The binder, a nanobody, covered a largely helical surface on DNA polymerase III subunit epsilon (the sequence used may be only one domain), where leucines lay among polar and charged side chains. All structures and binding changes described here came from computation, and none was observed in an experiment.

Target sequence: MDPELLSLLVTRTMPFGKYQGRLIADLPGPYLAWFARKGFPPGELGRLLALMLELDHNGLSSLLTPLRQSAGKPSDKSQGKPAGKSAGKSVGKP

Starting nanobody: DVQLVESGGGLVQPGGSLRLSCAASESISSRGLMAWYRQGPGEQRELVAVILSGGYILYADSVKGRFTISRDNAKNMVYLLMSNLRPEDTAVYYCNRGKDAPWGQGTQVTVSS

Co-folded model of the target and the binder:
């Protein structure tokens, strides 16, 4: 058992597709079910999608709430981003 | 259909302990989801603890640290060990294989001084 996989549901985002950028834990049930019918991606992403489908199908998604608050922090407390962004590096990438 | 029968409930004082048992009438897959729910008088049934298909265990916040779910595949049993019981834990407790599966009759737990 990989206990870290649960926390990844609330920290990893979908890397492609209609919901690119959305947390795995926020993906709609019908979208997750589509992967079950067509096949989950290989590797970690497929395992995350399958786990999330099991939670969603059984009405268990609310169990992730504590993990969201500790791992993904709905906001960084004060959004006191330490000023001084790293001086605009990497600007001008064409 | 596989039937699930809950047992082990009873009357207990606050701070006490009980172990609930969930017996299957036939062999059940050790890979299947198994969960405990509870329902108090006039309340909606709520999840207490679950063992997911991959073996991951999750608890409702209200019981975390006090309740332990476990599975004994050789006996086709799932258990809920409840410790440090409080009056708000009073409910009928059900085991289930997923929200679409049939519910059993449950076992009553009453925590009262």
């Amino acid at each position: 058992m990989d206990p870290e996989l649960l926390s990844l549901l609330v920290t990893r985002t979908m890397p492609f597709g209609k919901y690119q950028g959305r947390l795995i834990a926020d993906l709609p049930g019908p979208y997750l079910a589509w992967f079950a019918r067509k096949g989950f991606p290989p590797g970690e992403l497929g395992r995350l999608l399958a786990l999330m489908l099991e939670l969603d199908h059984n009405g268990l998604s609310s169990l992730l709430t504590p993990l969201r608050q500790s791992a993904g922090k709905p906001s960084d407390k004060s959004q006191g981003k330490p000023a001084g962004k790293s001086a605009g590096k990497s600007v001008g990438k064409p | 259909d596989v039937q699930l029968v809950e047992s082990g409930g009873g009357l207990v004082q606050p701070g006490g302990s009980l172990r609930l048992s969930c017996a299957a009438s036939e062999s059940i897959s050790s890979r299947g989801l198994m969960a405990w729910y509870r329902q108090g008088p006039g309340e909606q049934r709520e999840l207490v603890a679950v063992i997911l298909s991959g073996g991951y265990i999750l608890y409702a916040d209200s019981v975390k640290g006090r309740f332990t779910i476990s599975r004994d595949n050789a006996k086709n049993m799932v258990y809920l060990l409840m410790s440090n019981l409080r009056p708000e834990d009073t409910a009928v407790y059900y085991c289930n294989r997923g929200k679409d599966a049939p519910w059993g009759q449950g076992t009553q737990v009453t925590v009262s001084s």

Residues are numbered sequentially along each chain, without an antibody numbering scheme. At the start, the binder's CDR2 loop lay against the target's Asp2, Leu5, Leu6, Leu51, Glu54, Leu55 and Leu63. CDR1 and CDR3 met target Asn58, and the framework reached target Leu60, Leu63 and Pro66. Each step edited the running best, initially the starting nanobody, and was compared with it.

Step 1 changed lysine 99 to glycine and aspartate 100 to glutamate in CDR3. Lys99 had rested against target Asn58, while Asp100 grazed target His57. The pair was predicted to destabilize the complex, and the variant could not be placed reliably. Glycine may have cost both a contact and some loop rigidity.

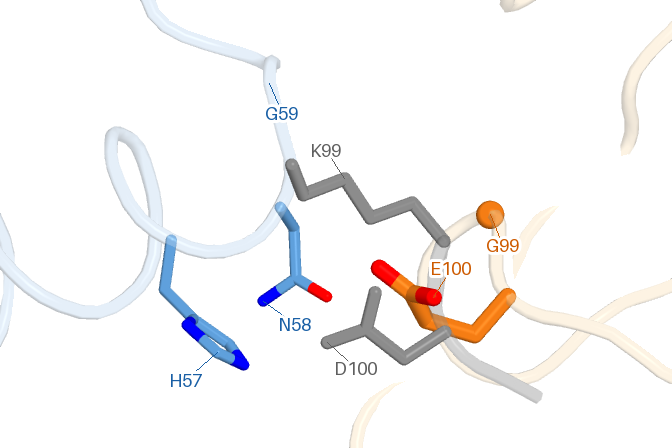
Lysine 99 to glycine and aspartate 100 to glutamate, overlaid on the earlier pose near target His57, Asn58 and Gly59, with old side chains gray, new ones orange and target residues blue. Throughout, dashed lines are the polar contacts of just the one model drawn; the description keeps to bonds found in a majority of the models.

Step 2 took serine 53 to lysine and tyrosine 56 to threonine in CDR2. Ser53 had hydrogen-bonded to target Glu54 through both backbone and side chain, and Tyr56 had covered target Asp2, Leu5, Leu6 and Leu51. The calculation disfavored the result and left its pose uncertain. A positive charge near the glutamate was apparently not enough, although either edit could have been responsible.

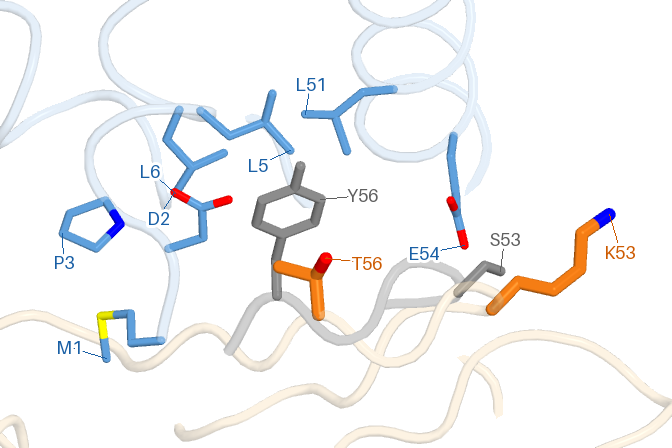
Serine 53 to lysine and tyrosine 56 to threonine, with target Leu5, Leu6, Leu51 and Glu54.

In step 3, serine 53 to alanine alone removed the hydroxyl that bonded to target Glu54. This was predicted to be harmful, and no dependable pose emerged. Since little else changed, the side-chain hydrogen bond probably helped anchor the loop.

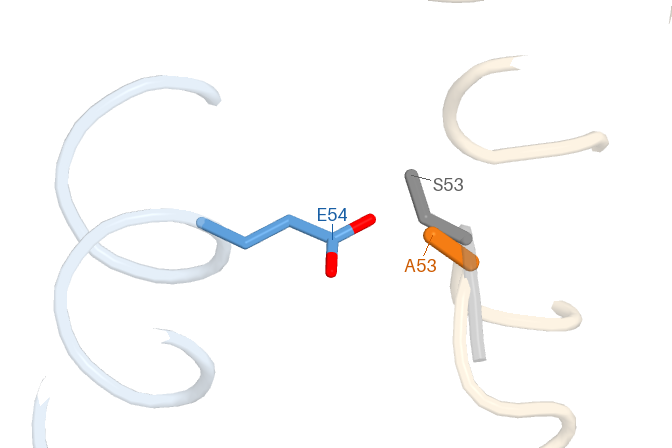
Serine 53 to alanine beside target Glu54.

Step 4 combined serine 53 to arginine, again opposite target Glu54, with glycine 98 to asparagine, at a CDR3 position that brushed target Asn58. The modelled interaction got much weaker, with no clear placement. Arginine may have fitted poorly where serine made a short hydrogen bond, or CDR3 may have needed glycine's flexibility.

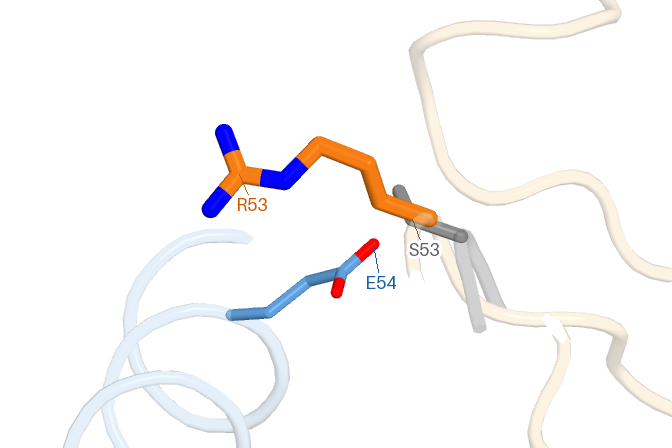
Serine 53 to arginine beside target Glu54.

Step 5 paired leucine 33 to serine with tyrosine 56 to tryptophan. Leu33, in CDR1, had leaned on target Asn58, and Tyr56 on Asp2 and the nearby target leucines. The modelled interface deteriorated sharply, and the pose became unreliable. Lost nonpolar bulk at 33 and crowding at 56 were both plausible causes.

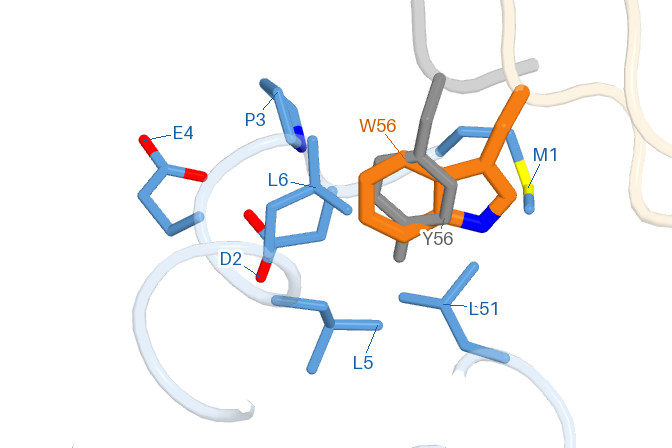
Tyrosine 56 to tryptophan, with target Asp2, Leu5, Leu6 and Leu51.

The edits in step 6 were leucine 52 to valine and glycine 55 to tryptophan, both in CDR2. Leu52 had nestled against target Glu54 and Leu55, while Gly55 only skimmed target Met1. Together they were predicted to destabilize the complex greatly, leaving no trustworthy pose. Valine may have fallen short of the target, or tryptophan may have strained the loop.

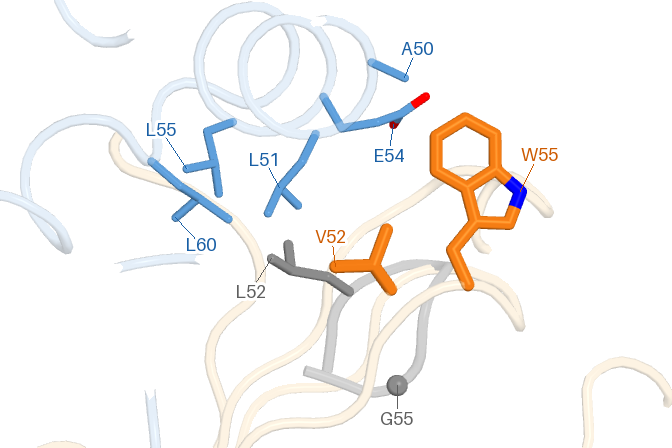
Leucine 52 to valine and glycine 55 to tryptophan, with target Leu51, Glu54 and Leu55.

Step 7 changed leucine 52 to threonine and serine 53 to methionine, replacing the contact with target Leu55 and both residues' side-chain contacts with target Glu54. The calculation strongly disfavored this and could not settle on a pose. The chemistry was probably mismatched, with a polar group facing leucine and a nonpolar one facing glutamate.

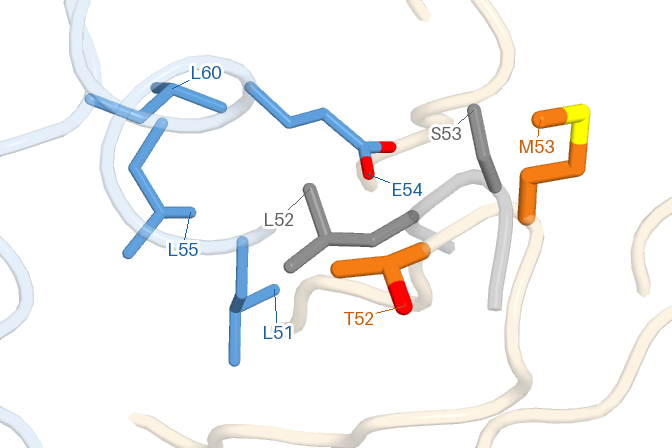
Leucine 52 to threonine and serine 53 to methionine, with target Leu51, Glu54 and Leu55.

Step 8 brought serine 53 to glutamine together with glycine 54 to phenylalanine. Ser53 had bonded to target Glu54, whereas Gly54 only grazed that residue and target Met1. The modelled interface improved, and this became the running best. Gln53 kept the backbone hydrogen bond to Glu54, lay against it and target Ala50, and added a hydrogen bond to the Ala50 backbone. Phe54 covered target Met1, Arg47, Ala50 and Leu51. The ring probably buried nonpolar surface that glycine had left open, while the neutral amide supplied polar contacts, but their shares were not separated.

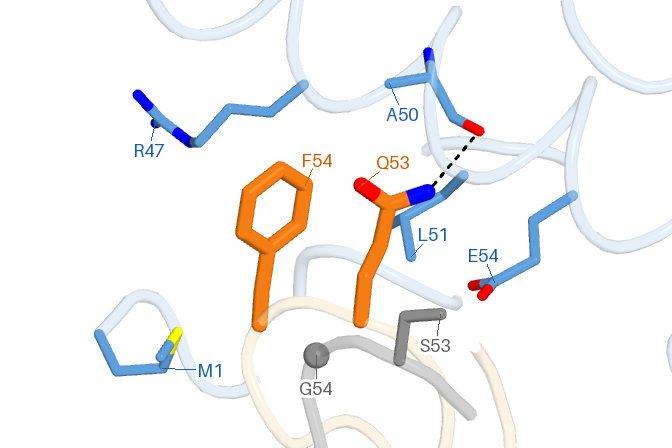
Serine 53 to glutamine and glycine 54 to phenylalanine, with target Met1, Arg47, Ala50, Leu51 and Glu54.

Step 9 made glycine 32 to leucine in CDR1 and tyrosine 59 to lysine in CDR2. The old residues had lightly touched target Glu54 and Leu63, respectively. The edits were predicted to be harmful. Leu32 still only brushed Glu54, Lys59 had no lasting contact, and target Leu60 exchanged binder Leu47 for binder Leu33 as its partner. That suggested a small shift in seating, though the contacts did not clearly explain the loss.

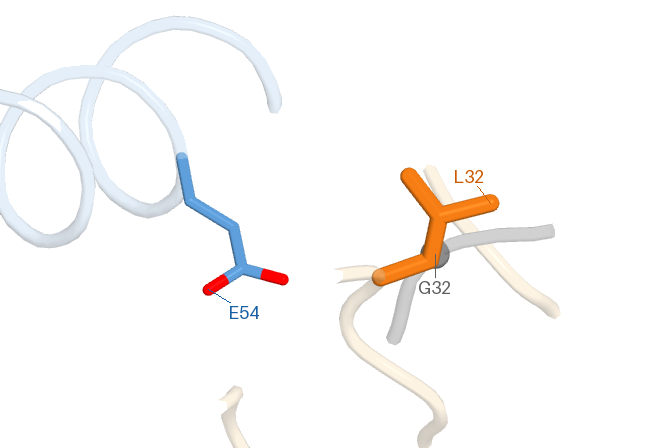
Glycine 32 to leucine near target Glu54.

Step 10 was a single edit, tyrosine 56 to valine. The ring by then spanned target Met1, Asp2, Leu5, Leu6 and Leu51. The edit was predicted to stabilize the complex and was carried forward. Val56 gave up Met1 and Asp2 but kept the leucines, and binder Phe54 now reached target Leu5. A compact nonpolar side chain seemed sufficient here and may have made room for the neighbouring ring. The similarly sized threonine in step 2 had been polar and accompanied by Lys53.

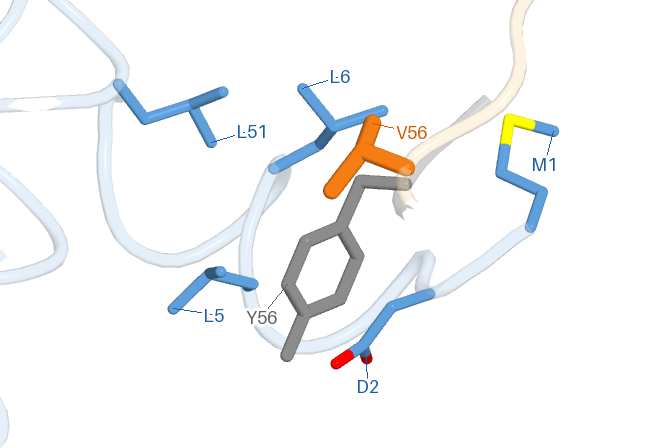
Tyrosine 56 to valine, with target Met1, Asp2, Leu5, Leu6 and Leu51.

Step 11 tried leucine 33 to isoleucine and leucine 52 to phenylalanine. Leu33 had sat against target Glu54 and Asn58, and Leu52 against target Leu51, Glu54 and Leu55. The modelled interaction got far weaker, and the binder's position was unresolved. Both replacements were nonpolar, so shape was the likelier problem at one or both sites.

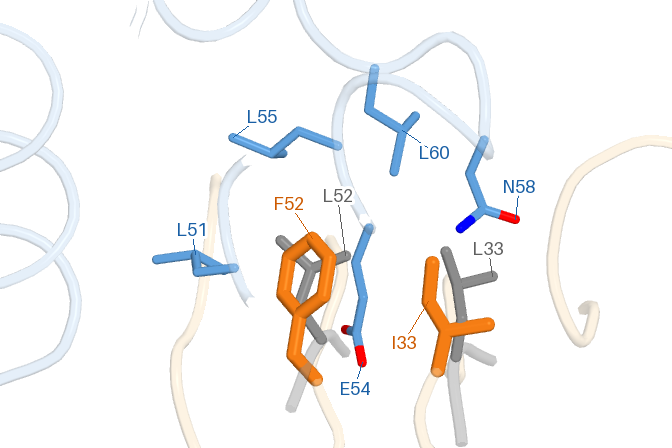
Leucine 33 to isoleucine and leucine 52 to phenylalanine, with target Leu51, Glu54, Leu55 and Asn58.

In step 12, phenylalanine 54 to glutamine replaced the ring lying on target Leu5, Arg47 and Ala50. This edit alone was predicted to be very harmful and gave no reliable pose. A flexible polar amide presumably could not stand in for a broad nonpolar face, which supported a real role for Phe54 in step 8.

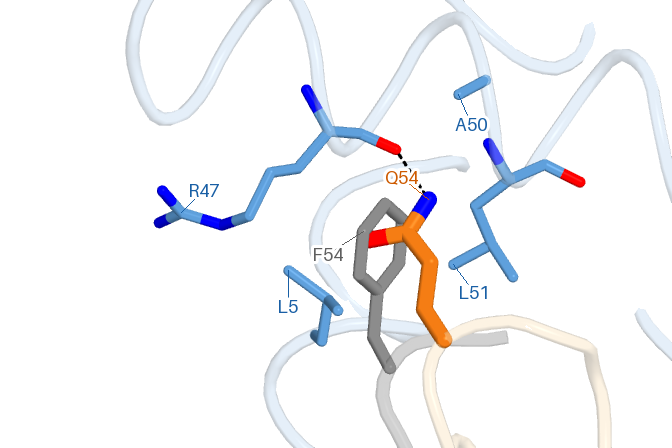
Phenylalanine 54 to glutamine, with target Leu5, Arg47, Ala50 and Leu51.

Step 13 changed glycine 32 to serine and glycine 55 to asparagine. Gly32 had skimmed target Glu54, and Gly55 target Met1 and Asp2. The pair was predicted to be harmless but offered no clear gain, so it was not kept. Ser32 and Asn55 stayed at the fringes of Glu54 and Asp2, respectively, where modest polar side chains probably mattered little.

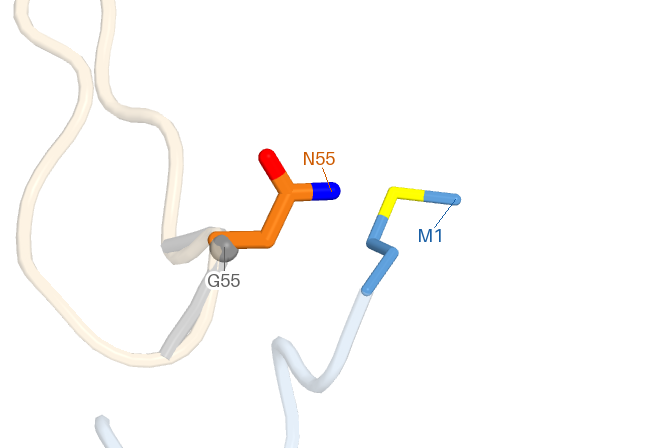
Glycine 55 to asparagine near target Met1.

Step 14 joined phenylalanine 54 to leucine with isoleucine 57 to threonine. Phe54 had covered target Leu5, Arg47 and Ala50, and Ile57, also in CDR2, had rested on target Met1. The modelled interface deteriorated badly, with no well-defined pose. Both edits reduced the nonpolar surface offered to the target, a likely source of the loss.

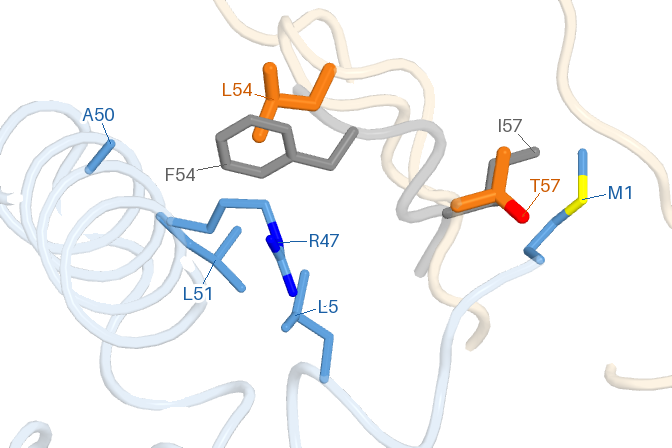
Phenylalanine 54 to leucine and isoleucine 57 to threonine, with target Met1, Leu5, Arg47, Ala50 and Leu51.

Step 15 isolated isoleucine 57 to threonine, the edit at the contact with target Met1. The calculation disfavored it, though less severely than the preceding pair. Thr57 left Met1 and only grazed target Leu6, suggesting that isoleucine's nonpolar contact had been useful. The larger loss in step 14 implied that leucine was also a poor substitute for Phe54.

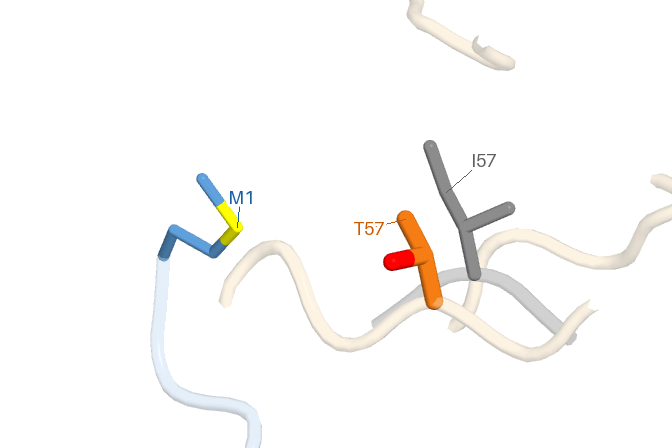
Isoleucine 57 to threonine near target Met1.

Step 16 combined glycine 32 to serine with leucine 58 to valine in CDR2. Gly32 had brushed target Glu54, while Leu58 lay against target Leu6 and Leu63. The modelled interaction got stronger, and the variant became the running best. Ser32 made no persistent contact, and Val58 retained only Leu63. Valine may have eased the fit, since Ser32 had brought no evident gain in step 13, but it was never tested alone and the contacts did not explain the improvement.

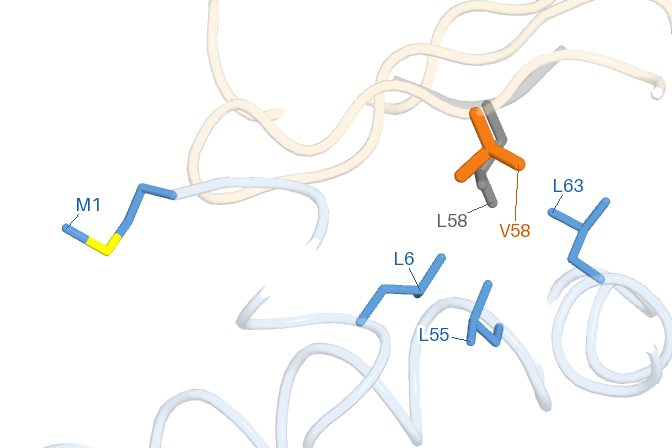
Leucine 58 to valine, with target Met1, Leu6, Leu55 and Leu63.

Step 17 took arginine 31 to histidine in CDR1 and alanine 101 to serine in CDR3. Arg31 had only glanced off target Glu54, and Ala101 had no regular partner on the target. The edits were predicted to be helpful and were kept. Neither new residue held a contact, but binder Ser32 now hydrogen-bonded to Glu54. The benefit may therefore have been indirect, through the positioning of CDR1.

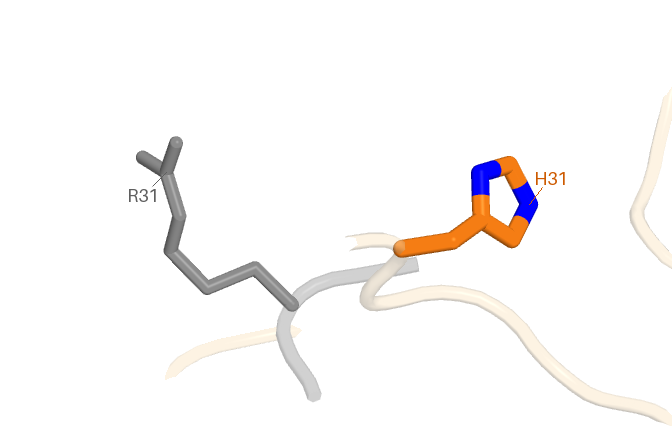
Arginine 31 to histidine, with the old binder overlaid on the new pose and no target residue near enough to draw.

That design was the best overall, carrying His31, Ser32, Gln53, Phe54, Val56, Val58 and Ser101. The calculation favored it by a wide margin over the start and modelled its interface with confidence.

Final nanobody: DVQLVESGGGLVQPGGSLRLSCAASESISSHSLMAWYRQGPGEQRELVAVILQFGVIVYADSVKGRFTISRDNAKNMVYLLMSNLRPEDTAVYYCNRGKDSPWGQGTQVTVSS

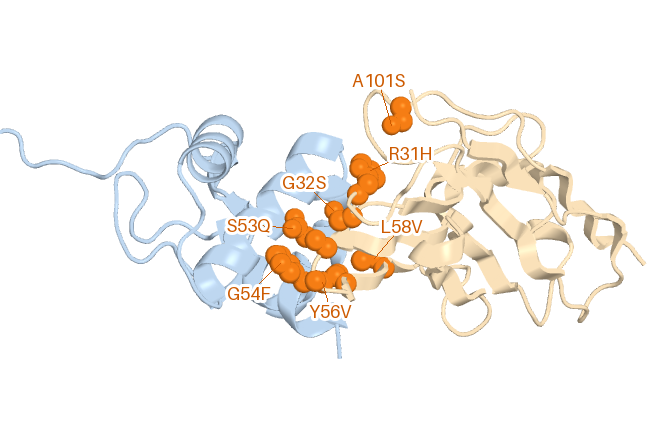
The whole final complex, with the target pale blue, the binder pale orange and side chains that differ from the start as orange spheres.

Overall, the predictions favored a closely fitting, mostly nonpolar CDR2. Binder position 54 wanted an aromatic ring over target Leu5, Arg47, Ala50 and Leu51, and position 56 a compact valine against target Leu5, Leu6 and Leu51. Leucine suited position 52, facing target Leu51, Glu54 and Leu55, although its replacements were only tested in pairs. Isoleucine was preferred to threonine at 57, and binder Val58 and Leu47 covered target Leu63.

Target Glu54 was the polar centre, and the predictions favored neutral hydrogen-bond donors around it: serine at binder position 32 and glutamine at 53, whose side chain finally bonded to both Glu54 and the target's Ala50 backbone. Binder Leu33 and the backbone of Lys99 held target Asn58. The choices to avoid were alanine at 53, glutamine or leucine at 54 and threonine at 57. On the weaker evidence of paired edits, so were long basic side chains or methionine at 53, tryptophan at 55 or 56, and replacements for binder Leu33, Leu52 or Lys99.